Mutations in a nanobody designed against a Bifidobacterium ABC transporter ATP-binding protein

Target sequence: MGKSTIIGALLRAAADVRTLSIAQNTTGDDARRAMTRLTGLPAEQRARVLSSVAQLNADPDRLLTGENPSPGELRKLLLCLGLLDRPELIVMDEPTNHLDLGSKEALARVLADYPGALIVVSHERWFIERVVS

Starting nanobody sequence: QVQLVESGGGLVRTGGSLRLSCAASGSLSSSYLMKWYRQAPGLQREWIATIQRNGDPLYASSVEGRFTGSRENEETVYLYLNNLEPEDTAVYYCEVDDYKTMKEYWGQGTQVTVSS

Here is the predicted structure of the unmutated complex.
Amino acid sequence: MGKSTIIGALLRAAADVRTLSIAQNTTGDDARRAMTRLTGLPAEQRARVLSSVAQLNADPDRLLTGENPSPGELRKLLLCLGLLDRPELIVMDEPTNHLDLGSKEALARVLADYPGALIVVSHERWFIERVVS
Amino acid sequence: QVQLVESGGGLVRTGGSLRLSCAASGSLSSSYLMKWYRQAPGLQREWIATIQRNGDPLYASSVEGRFTGSRENEETVYLYLNNLEPEDTAVYYCEVDDYKTMKEYWGQGTQVTVSS
């Protein structure tokens, strides 16, 4: 049974729970939808999202230029936008891919402080240990 | 301070088209966004488009495919309204906001009326 099959089963089992799922690979449609939501937000909510993105070591000014976000930037943005929906469960598949060390540490800190349930699939043992400690 | 002037509204028949423009004056910060909103009678103001700093537009689903946004320069943007329907009747507003200062600036609006 592969990793994708296990994650799919978990998501189906959690169908009634308000879930934020961030896949290992994102698409151009993901980027367009994320930027559409971000720029359509009222100024106060957008400022909170961008502040959270900055805490994850991404540059808010770069996101607002209109240039395509990097995969790492997009995942940080998807997480911060999704948190506005107050999910009960966050599922992240290989969340450290495309992140530098500082960003990985910032992400671990944010997830460790998250009060809801987490499912994190990662090959980086130190990251998993940091998130669950 | 930023002052915004919208223009280009008017009365058109169903299926018609209009071009709205918004000109900003004053000091715009490097972190600003220029956006289009509309407010139909009796309804809350609705975000309809953002014109990103590089000129690429993003749209609300209600107008995607029919409206086209563009940027002439840092202070001037357009909104092309195509295939207009009576439900598009509204006052259209230009708005500029800046996430760093939390300040929002609004124009006075330009009326668009679509007759059946």

The site comprised helical target residues, including R32, M35, T36, T39, A43, R46, D61 and L64, and the loop at T65 and G66. Nanobody CDR2 lay against T39 and this loop, while CDR3 faced R46 and D61. Numbering is sequential along each chain, not by an antibody scheme, and all mutations are in the nanobody. The structures and binding effects are computed and would need experimental confirmation.

The Q52S/Y59T/D97Q mutant ranked far below the starting design, which was retained. It could not be placed reliably on the target. In CDR2, Q52 had touched target G66 and Y59 had only grazed T36. In CDR3, D97 had formed a salt bridge with target R46, which neutral glutamine cannot reproduce.

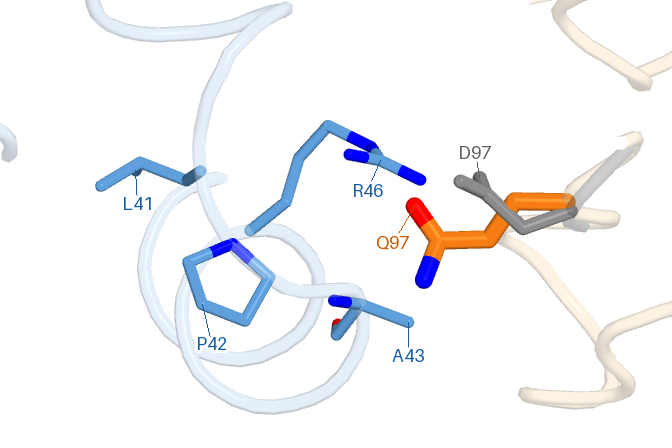
D97Q laid onto the earlier pose near target A43 and R46, with the old side chain gray, the new one orange and target residues blue. Only one of the repeated predictions is pictured each time, with dashes for its possible hydrogen bonds; the text follows the consensus of the predictions, so the two can differ.

Q52L/M102A was predicted to be advantageous and became the best design so far. L52 kept the contact with target G66 and added L64, a suitable nonpolar partner, while neighboring R53 gained a backbone hydrogen bond to L64. In CDR3, alanine largely gave up methionine's contacts with target A43, E44 and A47, suggesting that these were dispensable.

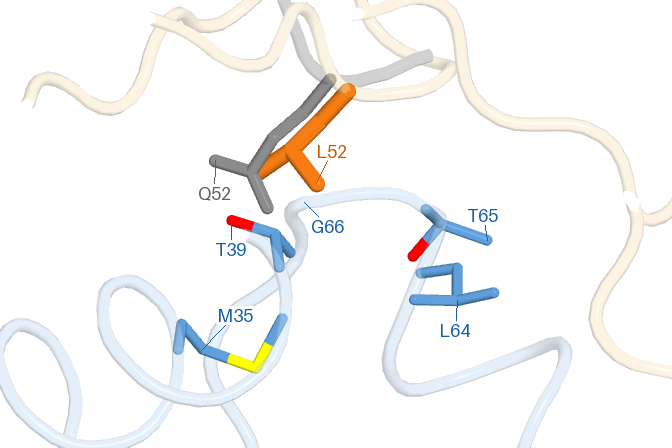
Q52L near target L64, T65 and G66.

With L52H/L58N, predicted affinity decreased sharply, and neither mutation was kept. H52 hydrogen-bonded to the target L64 backbone and N58 to target T36, but the CDR2 leucines' contacts with L64, M35 and T39 disappeared, as did the bond from nanobody T50 to T39. The new polar contacts apparently did not repay the lost packing.

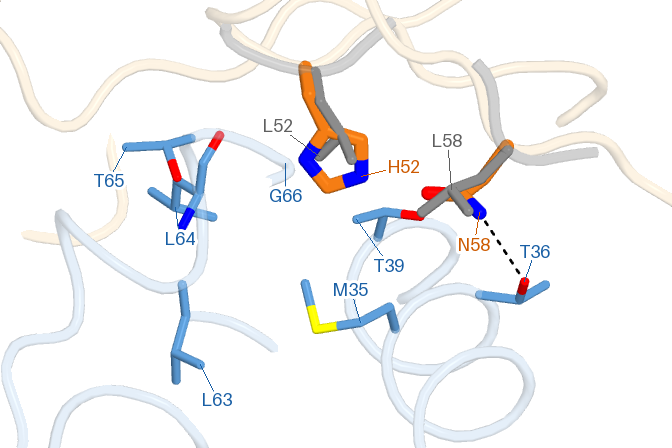
L52H/L58N near target M35, T36, T39 and L64.

L52N/D97F ranked far below the best design so far and yielded no dependable complex. Asparagine put a polar group where leucine had met target L64, and phenylalanine removed the charge paired with target R46. Either change could have been responsible.

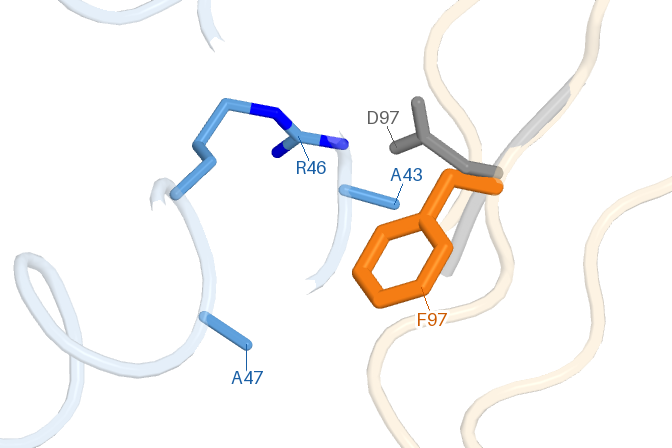
D97F laid onto the earlier pose near target A43, R46 and A47.

For K35Q/L52W/Y99L, predicted binding was weaker, and the mutant was set aside. The nanobody adopted a different pose, with bulky W52 against target A31, R32, M35 and E67 to P69. In CDR1, Q35 lacked lysine's hydrogen bonds to the target T39 and L41 backbone. In CDR3, L99 still touched target L64 but had no hydroxyl to bond with D61.

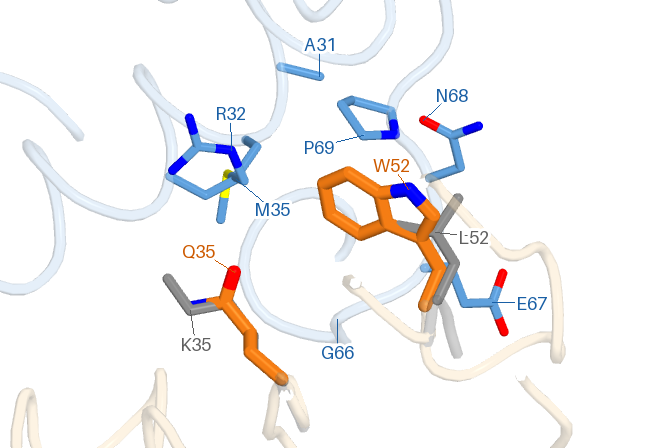
L52W and K35Q with target R32, M35 and E67 to P69, the old binder laid onto the new pose.

N54Y/L58T/K100S was predicted to be damaging and was also discarded. The pose changed, and Y54 lay against target N57 and G102, away from the T65 backbone that N54 had bonded to. T58 lost leucine's contacts with target M35 and T39, and short, neutral S100 could not replace lysine's salt bridge to target D61.

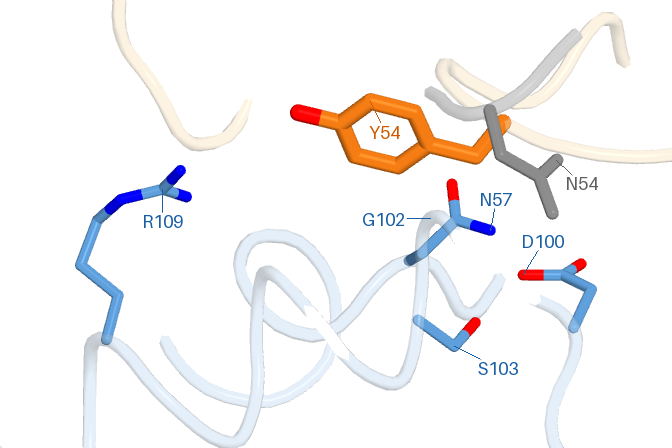
N54Y near target N57 and G102, with the old binder laid onto the new pose.

L33D/L58F/K100R increased predicted affinity and became the best design so far. In CDR1, D33 exchanged nonpolar contacts for a salt bridge with target R46. The broader F58 ring lay against target R32, M35 and T36, and R100 preserved the charge pairing with D61. Nanobody D56 also gained a salt bridge to target R32. Together these changes apparently outweighed hydrogen bonds lost by nanobody K35 and T50.

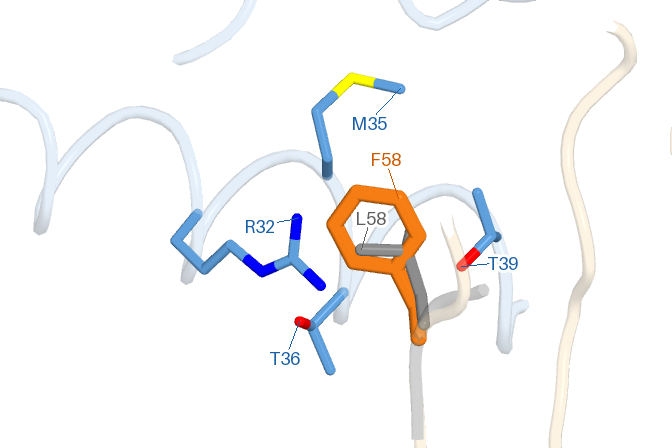
L58F near target R32, M35, T36 and T39.

L52D/F58D/D97F ranked much lower, leaving the best design so far unchanged. No credible binding mode emerged. The mutations placed carboxylates where nonpolar side chains had met target G66 and M35, probably at a desolvation cost, and removed a carboxylate that had paired with target R46.

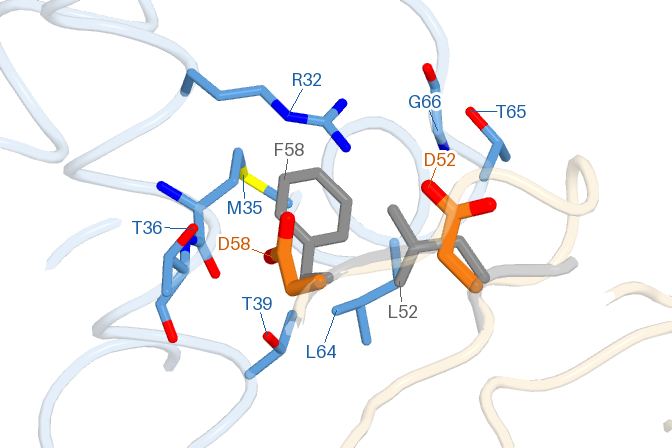
F58D and L52D laid onto the earlier pose near target M35, T36, L64 and G66.

Predicted binding was far weaker for S30R/Y99L/R100S, which was not carried forward. CDR1 position 30 made no persistent contact as either residue. The pose shifted, L99 touched target T39 instead of L50, P60, D61 and L64, and S100 had no stable partner. Losing both CDR3 links to target D61 plausibly dislodged the loop.

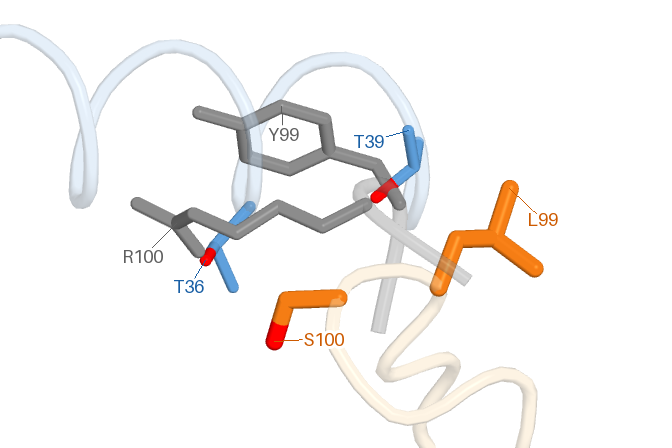
Y99L and R100S with target T36 and T39, the old binder laid onto the new pose.

D33N/K35D/F58D was predicted to be severely damaging and was dropped, with its position on the target unresolved. N33 lacked the charge to pair with target R46, and D58 removed the ring covering M35. Replacing K35 eliminated a like charge near target R46, but any benefit was insufficient.

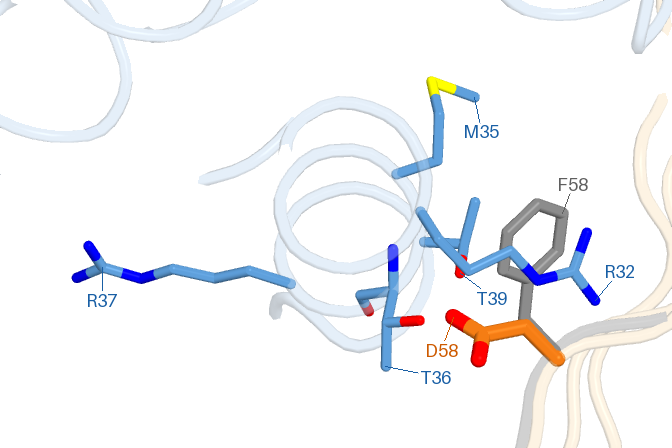
F58D laid onto the earlier pose near target R32, M35 and T36.

The CDR2 mutant L52F/R53H/P57G ranked lower and was not retained. F52 reached more of the target, including M35 and L64, but H53 only brushed T65, and G57 lacked proline's backbone hydrogen bond to R32. Nanobody D33 lost its salt bridge to target R46 as E95 gained one. Glycine may also have loosened the loop, though the contacts identified no single cause.

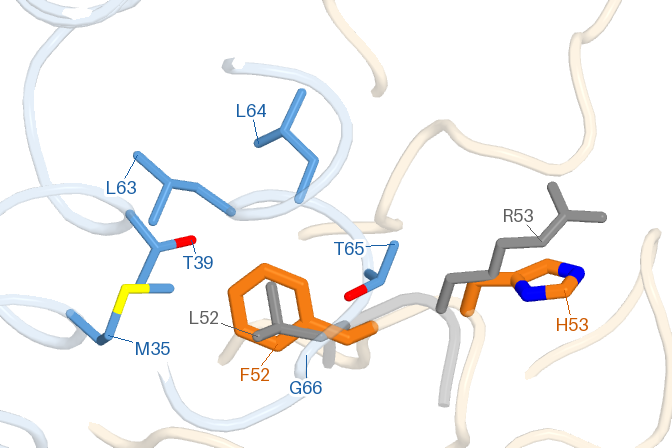
L52F and R53H near target M35, L64, T65 and G66.

D97I/R100W/A102N caused a large decrease in predicted affinity and was rejected. The complex could not be modelled with confidence. Hydrophobic residues replaced both ends of CDR3's charge pairing, to target R46 and D61, a likelier explanation than the change at position 102, beside target E44.

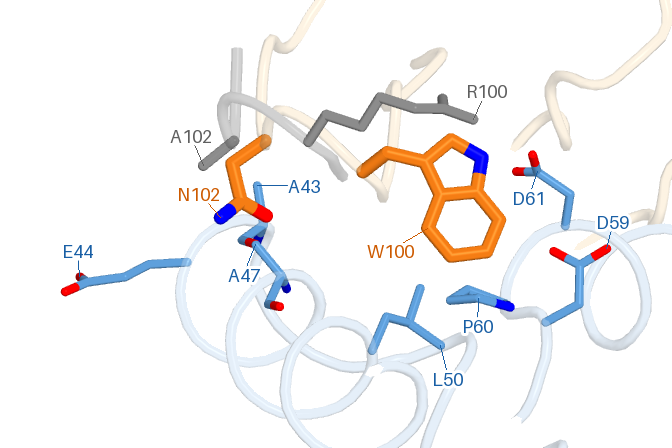
R100W and A102N laid onto the earlier pose near target E44, A47 and D61.

D33L/D56S/D97E ranked higher and became the best design so far. Restored L33 lay against target R46 and L64, while the longer E97 maintained the salt bridge to R46. In CDR2, S56 traded a salt bridge with target R32 for a hydrogen bond to the G66 backbone, and L52 added contacts with L64 and T65. The salt bridges from positions 33 and 56 thus appeared dispensable in this combination.

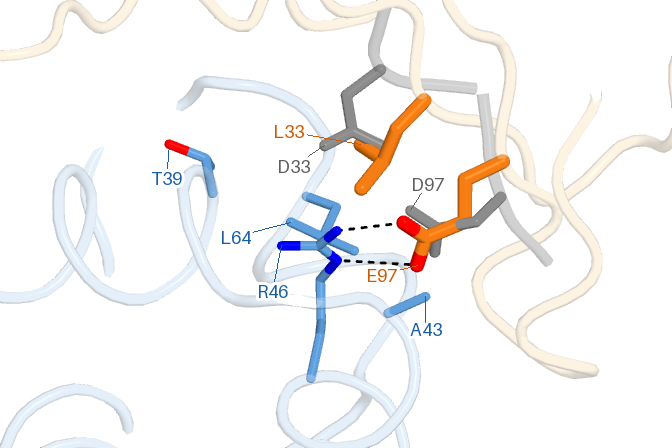
D97E and D33L near target A43, R46 and L64.

S56Y/Y99Q weakened predicted binding, so the previous design stood. Y56 lost serine's bond to target G66 and found no lasting partner, and L52 came away from target L64 to G66. Q99 hydrogen-bonded to target R46 and still touched L64, but gave up the tyrosine's contacts with L50 and D61.

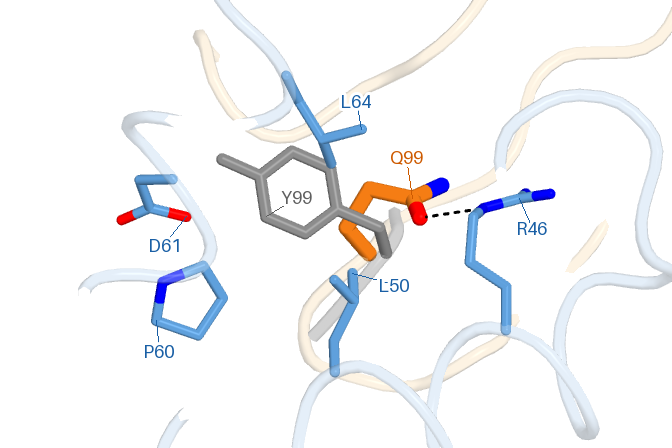
Y99Q near target R46, L50, D61 and L64.

L52F/E97I/E104M ranked far lower and was not adopted. No reliable pose was obtained. CDR3 lost its salt bridge to target R46 and a second acid beside A43. Because an earlier mutant containing F52 had remained docked, these charge losses were the more likely cause.

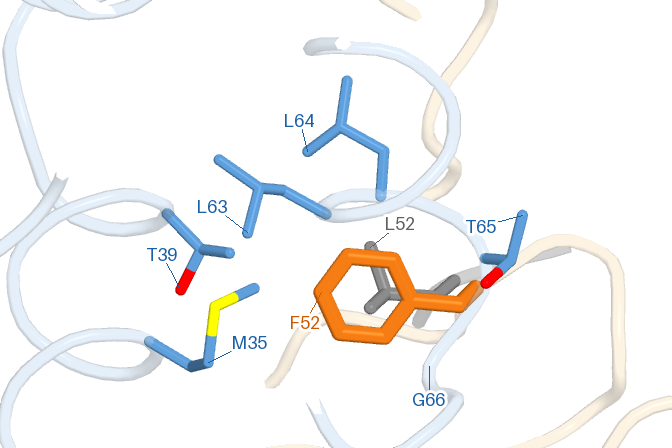
L52F near target M35, L64, T65 and G66.

With L52D/F58D, predicted affinity fell steeply, and the best design so far was kept. The nanobody had no well-defined placement even though E97 remained. Acids in place of the side chains covering target L64 to G66, M35 and T36 were therefore enough, together, to disrupt the modelled interface.

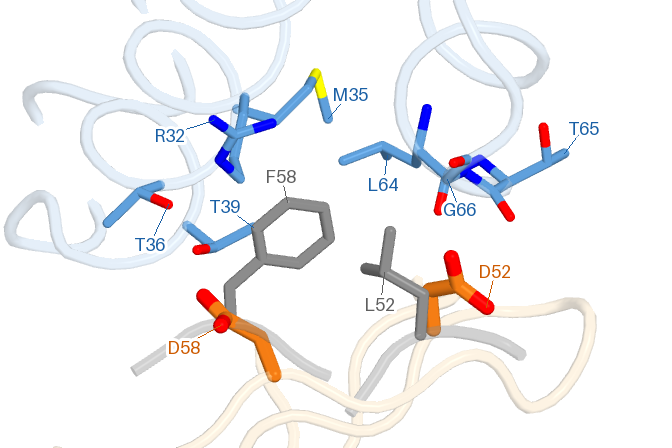
L52D and F58D near target M35, T36, L64 and G66.

T50H/F58W/E97V was predicted to be highly damaging and was discarded, again without a trustworthy pose. In CDR2, T50 had bonded to the target T39 backbone and F58 had rested against M35 and T36. Their larger replacements may have crowded this helix, while valine could not pair with target R46.

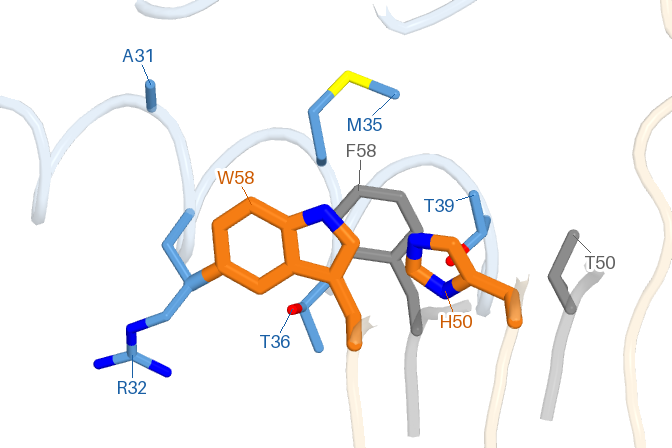
F58W and T50H near target R32, M35, T36 and T39.

The best design overall carried Q52L/D56S/L58F/D97E/K100R/M102A. It ranked far above the start, and its interface was predicted with confidence.

Final nanobody sequence: QVQLVESGGGLVRTGGSLRLSCAASGSLSSSYLMKWYRQAPGLQREWIATILRNGSPFYASSVEGRFTGSRENEETVYLYLNNLEPEDTAVYYCEVEDYRTAKEYWGQGTQVTVSS

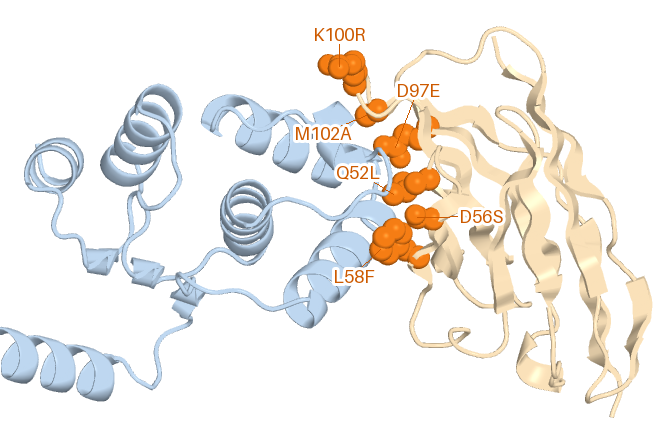
The final complex, with the target pale blue, the nanobody pale orange and side chains that differ from the start as orange spheres.

Because mutations were made in combination, preferences at single positions are inferences. The predictions favored an acid at nanobody position 97 opposite target R46, as every mutant lacking one failed to dock reliably. They also favored Y99, which covered target L50 and L64 and bonded to D61, followed by arginine or lysine at 100 to pair with D61. Alanine sufficed at 102.

In CDR2, the predictions favored leucine at 52 against target L64 to G66 and phenylalanine or leucine at 58 against M35. Small polar residues, T50, N54 and S56, bonded to the target backbone at T39, T65 and G66. The changes to avoid were acids or short polar side chains at 52 and 58, aromatic rings at 50, 52, 54 or 56, and any loss of the CDR3 links to target R46 and D61.